How does a binder grip a surface where greasy side chains lie right beside charged ones? Covering the former releases ordered water, while covering the latter is costly unless each finds a partner. That is the problem posed by this site, a patch of helix, strand and loop on an endonuclease domain-containing protein from Candidatus Binatus sp. Every structure and binding verdict here comes from computation, and none from experiment.

The target sequence: MPSSESSHETARKLRRQQTAAEQILWRHLRGRRICNAKFRRQFPIGPYFTDFCSIERRVIVELDGSQHADHSGDDEVRTSYLISRGYLVLRFWNDQVLKSADAVLAGIEKVLSLDSSES

Our starting binder, a 124-residue nanobody: QVQLQESGGGLVQAGESLRLSCAASGGFSSLKQMGWFRQAPGKEREFVASIASFRNLDYAMDFVKGRFTISRDNSKNTLYLQMNSLKPEDTAVYYCAAHKSYVTYFDERDYDYWGQGTQVTVSS

Here is the predicted structure of the unmutated complex.
């Protein structure tokens, strides 16, 4: 069926966008480049693999595709679990990273900067 | 069900101040991030400011040149936007928004709950 092949092509396109967004973020997060925070890629916490995780800063960065409409309940369970383990979860859309990487990185930096000095 | 209701809008002259309020009912403590957006006639809705709660601390961010201050009062279940030195370009409908998970501060796709809006008009 043409729809089956179209579904596979759509999935491959979304995965390529996800991979590109991940590579952009990793280039800037690796090597303690932002606020001296160490991030690890695809880091497991309980039953979940996180996109980027800073264990000592207790910050997780997650990337989402634009077709995330039907997963809100599952995302809440996952997020609540990660929060219960002491992590702040930052989630950005893949197209947001692809189009506005500077804004995404500024947001991550803002959170990391505020964690040590807030009242 | 979370419900958000804005108030405090109105007509003011340039240079004056105005404070918007957003009363939340039906689950305020579960709202991890709250924010303000605005929409001027003929323009897309744009991010104004947000505040997020993490480890009993509030993180505030705004993109309106430091003239606006966002805050929340958990005892009153209310979000505020203090708007100082108002300019005609600030004229818009202002919307309160919220969501239960930690997501980006400046994209409307990240907010699950929305108020109906309050009009702010700044005359020169």
């Amino acid at each position: 069926m043409p729809s089956s092949e179209s579904s596979h092509e759509t999935a491959r396109k979304l995965r390529r966008q996800q991979t590109a967004a991940e590579q952009i973020l990793w280039r800037h997060l690796r090597g303690r480049r932002i606020c001296n925070a160490k991030f690890r890629r695809q880091f497991p916490i309980g039953p979940y693999f996180t996109d980027f995780c800073s264990i000592e800063r207790r910050v997780i960065v997650e990337l989402d595709g634009s077709q995330h409409a039907d997963h809100s309940g599952d995302d809440e369970v996952r997020t609540s679990y990660l929060i219960s383990r002491g992590y702040l979860v930052l989630r950005f859309w893949n197209d947001q990273v692809l189009k506005s990487a500077d804004a995404v990185l500024a947001g991550i930096e803002k959170v990391l900067s505020l964690d040590s000095s807030e009242s | 069900q979370v419900q958000l209701q804005e108030s405090g809008g109105g007509l003011v002259q340039a240079g004056e101040s105005l404070r918007l309020s957003c009363a939340a009912s039906g689950g305020f403590s579960s709202l991890k991030q709250m924010g303000w957006f605005r929409q001027a006639p003929g323009k897309e809705r744009e991010f104004v400011a947000s505040i997020a709660s993490f480890r009993n601390l509030d993180y505030a961010m705004d993109f309106v040149k430091g003239r606006f201050t966002i805050s929340r009062d958990n005892s009153k279940n209310t979000l505020y936007l203090q708007m100082n030195s108002l300019k005609p370009e600030d004229t818009a409908v202002y919307y309160c928004a919220a969501h239960k998970s930690y997501v980006t501060y400046f994209d409307e796709r990240d907010y699950d709950y929305w108020g109906q809006g309050t009009q702010v008009t700044v005359s020169s």

Numbering runs sequentially along each chain, with no antibody scheme. Every swap is in the binder, and each variant is compared with the working design, the best so far.

## Glycine at 109

Say we build Arg109Gly into CDR3: should binding rise, fall or hold? The prediction is a fall. Arginine lies against the target's Trp93 and forms a salt bridge with its Asp95. Glycine has no side chain for either job, and the model cannot place this variant with confidence.

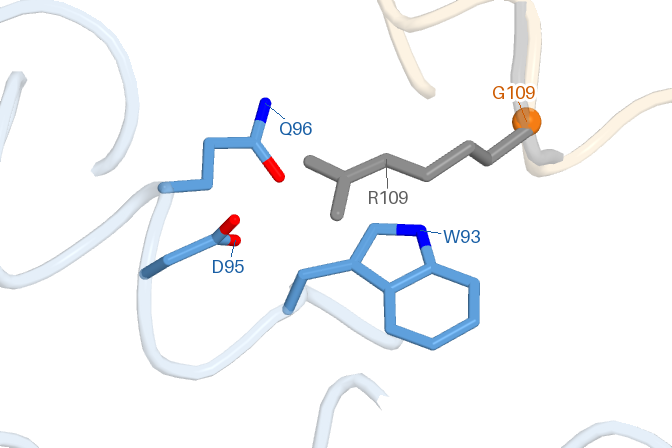
Arg109Gly laid onto the earlier pose near the target's Trp93, Asp95 and Gln96, with the old side chain gray, the new residue orange and target residues blue. Here and below, any dashes link polar atoms that lie close in one sampled model; only those that persist from model to model count as bonds in the text.

## Proline at 109

What do we expect from Arg109Pro? Binding is likely impaired, and again no reliable pose emerges. Proline stiffens a loop where glycine loosens it, so the shared loss of arginine's contacts is the simpler explanation.

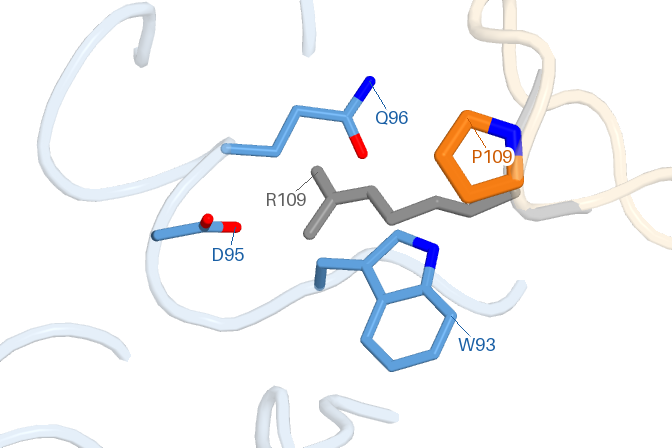
Arg109Pro laid onto the earlier pose, with the target's Trp93, Asp95 and Gln96.

## Isoleucine at 109

Is Arg109Ile helpful or harmful? Harmful, by prediction, with the pose uncertain. Isoleucine could in principle touch a tryptophan ring, but it cannot pair with the target's Asp95. This position seems to need arginine's reach and charge.

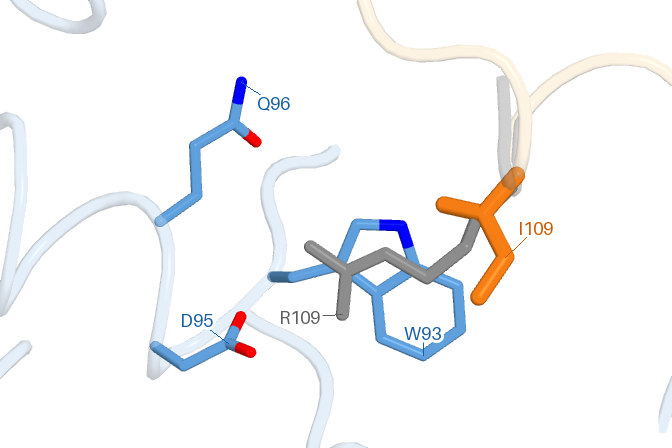
Arg109Ile laid onto the earlier pose, with the target's Trp93, Asp95 and Gln96.

## Arginine at 106

Does Phe106Arg make a stronger or weaker binder? A weaker one, the model says. This CDR3 ring rests against the target's Gln96, while the arginine variant has no dependable placement. A charge may be hard to accommodate where a nonpolar ring sat.

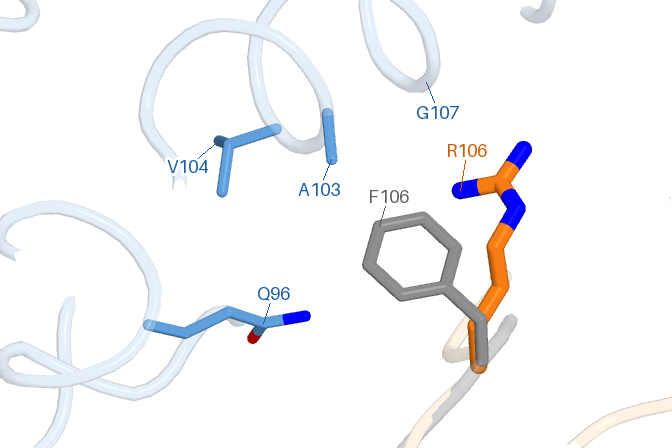
Phe106Arg laid onto the earlier pose, with the target's Gln96, Ala103, Val104 and Gly107.

## Isoleucine at 57

Is Leu57Ile an upgrade? It is predicted to be more of a sidegrade. In CDR2, leucine leans on the target's Glu118, and isoleucine only grazes it. That contact apparently counts for little, and we keep the starting design.

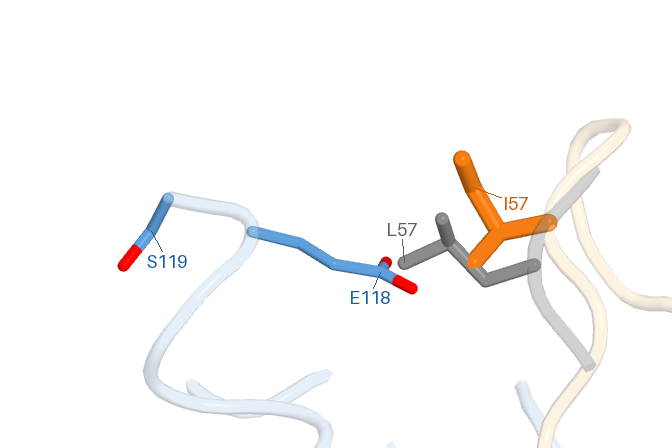
Leu57Ile, with the target's Glu118 and Ser119.

## Positions 58, 107 and 110

Suppose we combine Asp58Lys, Asp107Tyr and Asp110Glu: gain, loss or no real change? A predicted loss. The binder's Asp58, in CDR2, has no lasting target contact, but in CDR3 Asp107 touches the target's Trp93 and Asp110 hydrogen-bonds to it. Larger side chains might disturb that arrangement, though without a trustworthy pose we cannot single out a swap.

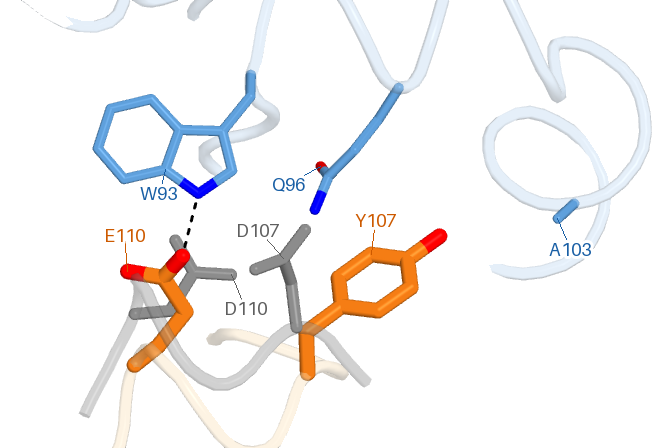
Asp107Tyr and Asp110Glu, with the target's Trp93, Gln96 and Ala103.

## Positions 103, 106 and 109

How should Val103Phe, Phe106Lys and Arg109Asn fare together? Binding is likely worse, and the placement is unresolved. The original CDR3 residues meet the target's Arg91, Gln96, and Trp93 with Asp95, respectively. Swaps at 106 and 109 have already proved costly alone, so we learn little about phenylalanine at 103.

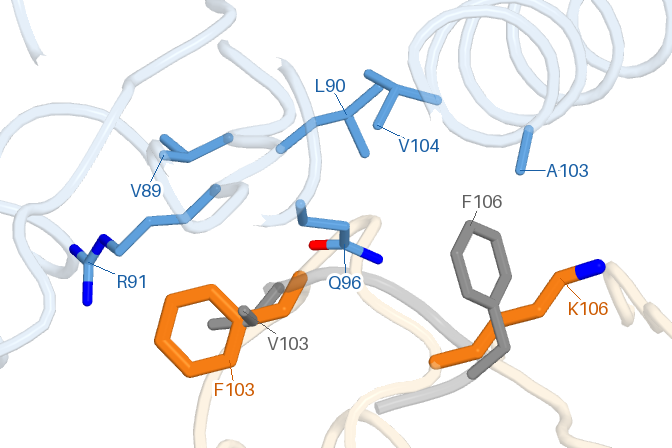
Val103Phe and Phe106Lys laid onto the earlier pose, with the target's Val89, Leu90, Arg91, Gln96, Ala103 and Val104.

## Leucine at 104

Does Thr104Leu help or harm the complex? It is predicted to help. Threonine, in CDR3, pairs backbone to backbone with the target's Arg91. Leucine keeps that pairing, extends it to Val89, and settles against Leu88 and Leu90 of the same strand. Its longer, nonpolar side chain plausibly covers greasy surface that threonine cannot.

Elsewhere, the binder's Phe54 reaches the target's Ile83, and the binder's Arg55 leaves the like-charged target Arg58. This variant becomes the working design.

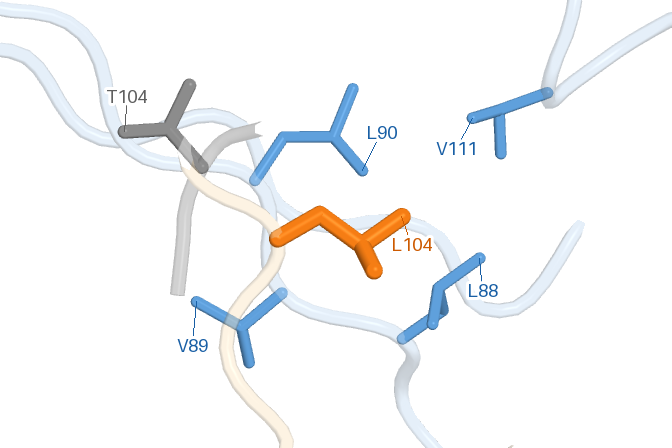
Thr104Leu, with the old binder laid onto the new pose beside the target's Leu88, Val89, Leu90 and Val111.

## Positions 54, 103 and 106

With Phe54Tyr, Val103Ile and Phe106Met, is binding stronger or weaker? Weaker, as modelled. Isoleucine adds the target's Leu90 and Arg91 to valine's Thr79 and Val89. But tyrosine, in CDR2, keeps only the target's Leu88, giving up Ile83 and Tyr87. Methionine keeps the target's Phe92 while losing Leu90 and a backbone hydrogen bond to Gln96.

The binder's Tyr59 also loses its hydrogen bond to the target's Asp115, and its Met61 parts from the target's Lys110. The losses seem to outweigh the gain, but we cannot divide the blame.

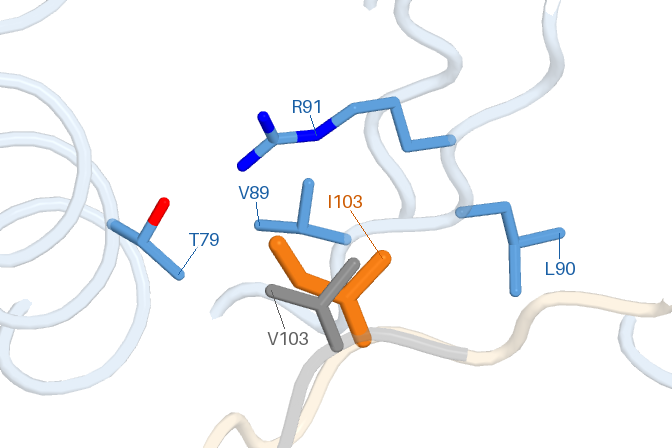
Val103Ile, with the target's Thr79, Val89, Leu90 and Arg91.

## Methionine at 107

Would Asp107Met be a step up? No, a predicted step down. Aspartate now touches the target's Trp93 and Gln96, close to the like-charged Asp95. Removing that repulsion sounds attractive, yet the methionine variant finds no convincing pose. Perhaps the loop needs a short polar residue here.

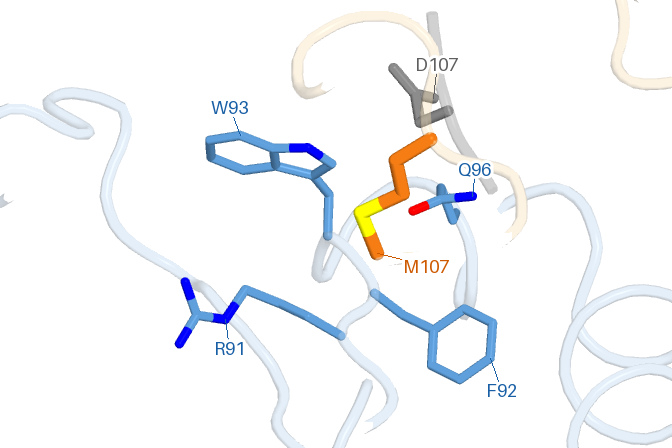
Asp107Met laid onto the earlier pose, with the target's Arg91, Phe92, Trp93 and Gln96.

## Positions 55, 104 and 110

Say we introduce Arg55Leu, Leu104Asp and Asp110Glu: what happens to binding? A large loss is predicted, with no credible pose. Arg55, in CDR2, has a hydrogen bond to the target's Gly86 backbone and a salt bridge with its Asp115, and a leucine side chain can make neither. Aspartate at 104 would push a charge toward the target's Leu88 and Leu90, while glutamate at 110 lengthens a partner of its Trp93. Any of these could contribute.

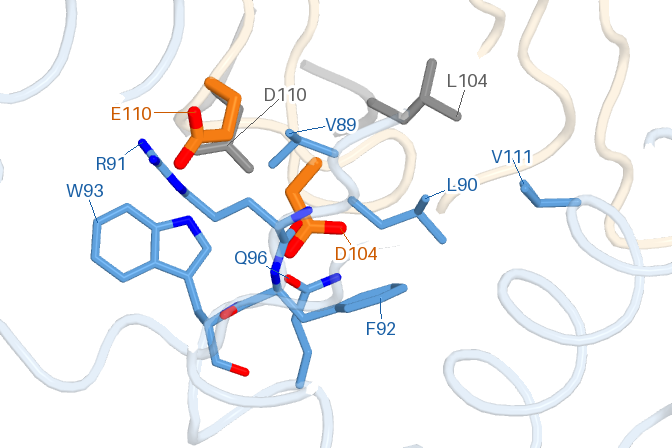
Leu104Asp and Asp110Glu laid onto the earlier pose, with the target's Val89, Leu90, Arg91, Phe92, Trp93, Gln96 and Val111.

## Phenylalanine at 59

What is the expected effect of Tyr59Phe? Binding likely improves. This CDR2 tyrosine touches the target's Leu114 and hydrogen-bonds to its Asp115. Phenylalanine gives up that bond, keeps Leu114 and gains Leu88, although the binder's Met61 slips off the target's Lys110. An exposed hydrogen bond competes with water, so nonpolar contact may be the better bargain. We carry the swap forward.

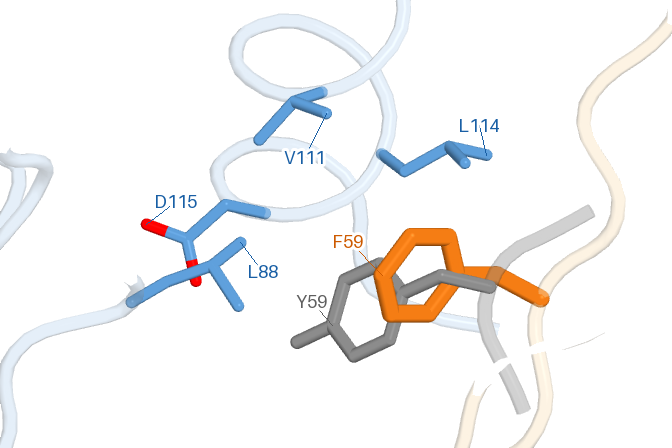
Tyr59Phe, with the target's Leu88, Val111, Leu114 and Asp115.

## Position 57 again

Is Leu57Ile helpful or harmful in this new setting? Helpful, according to the model, and it joins the working design. Neither residue holds a steady target contact now, so the contacts do not explain the gain. Notice that the same swap was neutral earlier: a verdict belongs to its background.

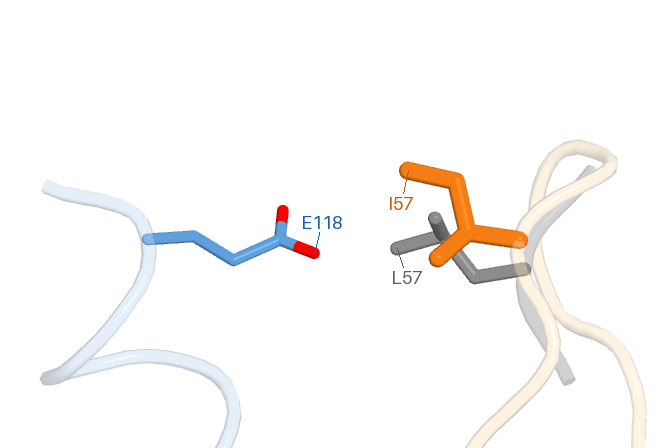
Leu57Ile, with the target's Glu118.

## Asparagine at 107

Does Asp107Asn strengthen or weaken binding? The prediction is far weaker. Aspartate touches the target's Trp93 and Gln96, and asparagine retains only Trp93. The side chains are close in shape and differ in charge, but so modest a contact change hardly explains so large a drop.

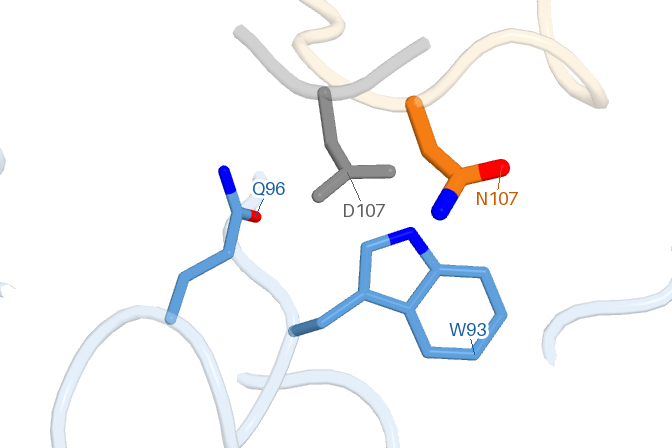
Asp107Asn, with the target's Trp93 and Gln96.

## Positions 34, 102 and 107

Are Met34Thr, Tyr102Arg and Asp107Asn together an upgrade? Yes, a predicted upgrade, and we keep them all. Position 34, in CDR1, has no steady target contact before or after. In CDR3, arginine preserves tyrosine's contact with the target's Ile83 and adds a hydrogen bond to its Ser80, as suits a long chain with a polar tip. Asparagine this time keeps the target's Gln96 and leaves Trp93.

The binder's Arg55, Met61 and Phe106 also pick up the target's Leu88, Ala106 and Gly107, respectively. Since Asp107Asn fared badly alone, its companions presumably offset it or change its setting, but neither is tested separately.

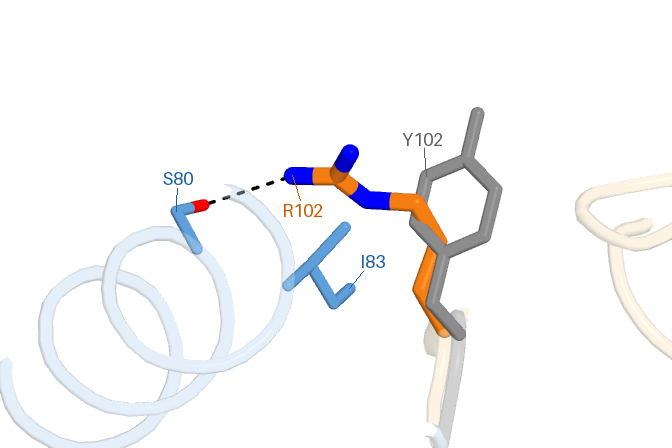
Tyr102Arg, with the target's Ser80 and Ile83.

## Leucine at 110

Suppose we make Asp110Leu: gain, loss or neither? A computed loss. Aspartate rests against the target's Trp93 and hydrogen-bonds to it. Leucine cannot make that bond and meets the target's Arg91 instead, in a shifted pose.

The target's Lys110 now touches the binder's Ile57 and forms a salt bridge and backbone hydrogen bond with its Asp58. It loses the binder's Phe59 and Ala60, and Phe59 also leaves the target's Leu114. The aspartate at 110 therefore seems to help hold the whole binder in register.

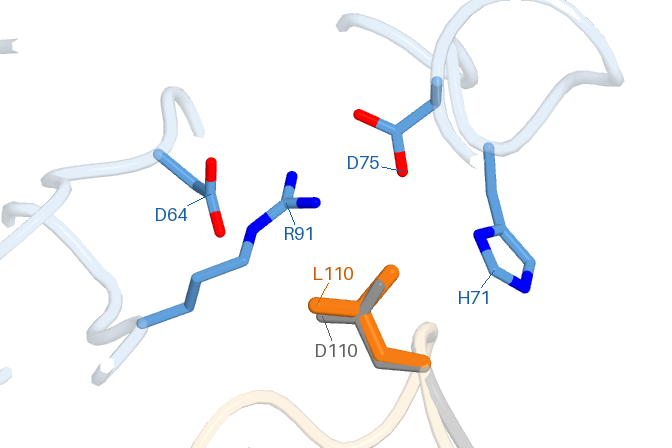
Asp110Leu, with the old binder laid onto the new pose beside the target's Asp64, His71, Asp75 and Arg91.

## What this target wants

The best design carries Met34Thr, Leu57Ile, Tyr59Phe, Tyr102Arg, Thr104Leu and Asp107Asn. Its modelled interface is confident, and its predicted binding is far better than the start's.

Its sequence: QVQLQESGGGLVQAGESLRLSCAASGGFSSLKQTGWFRQAPGKEREFVASIASFRNIDFAMDFVKGRFTISRDNSKNTLYLQMNSLKPEDTAVYYCAAHKSRVLYFNERDYDYWGQGTQVTVSS

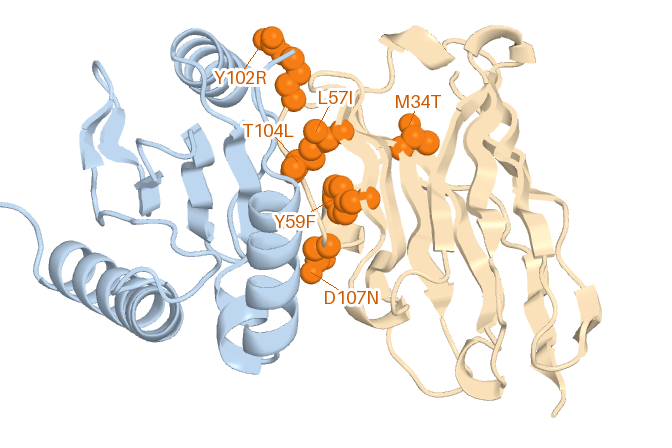
The whole final complex, with the target pale blue, the binder pale orange and side chains that differ from the start as orange spheres.

So what do the predictions favor? At the centre, they favor a CDR3 backbone paired with the target's Val89 and Arg91, with nonpolar side chains around it. The binder's Leu104 covers the target's Leu88 and Leu90, its Val103 lies along Val89 to Arg91, and its Phe106 meets Leu90, Phe92 and Gly107. From CDR2, Phe54 touches the target's Leu88, and Phe59 its Lys110 and Leu114.

Around that core, they favor well-matched polar groups. The binder's Arg109 and Asp110 hold the target's Trp93, with Arg109 also bridging to Asp95. The binder's Arg102, Tyr105 and Arg55 hydrogen-bond to the target's Ser80, Arg91 and Tyr87 backbone, respectively, and framework Asp62 pairs with the target's Lys110.

The predictions discourage removing the binder's Arg109, making its position 110 nonpolar, or putting a charge at 106 and probably at 104. Binder position 107 disfavors methionine and accepts asparagine only in company, so that swap, like isoleucine at 57, needs judging in the design that will carry it.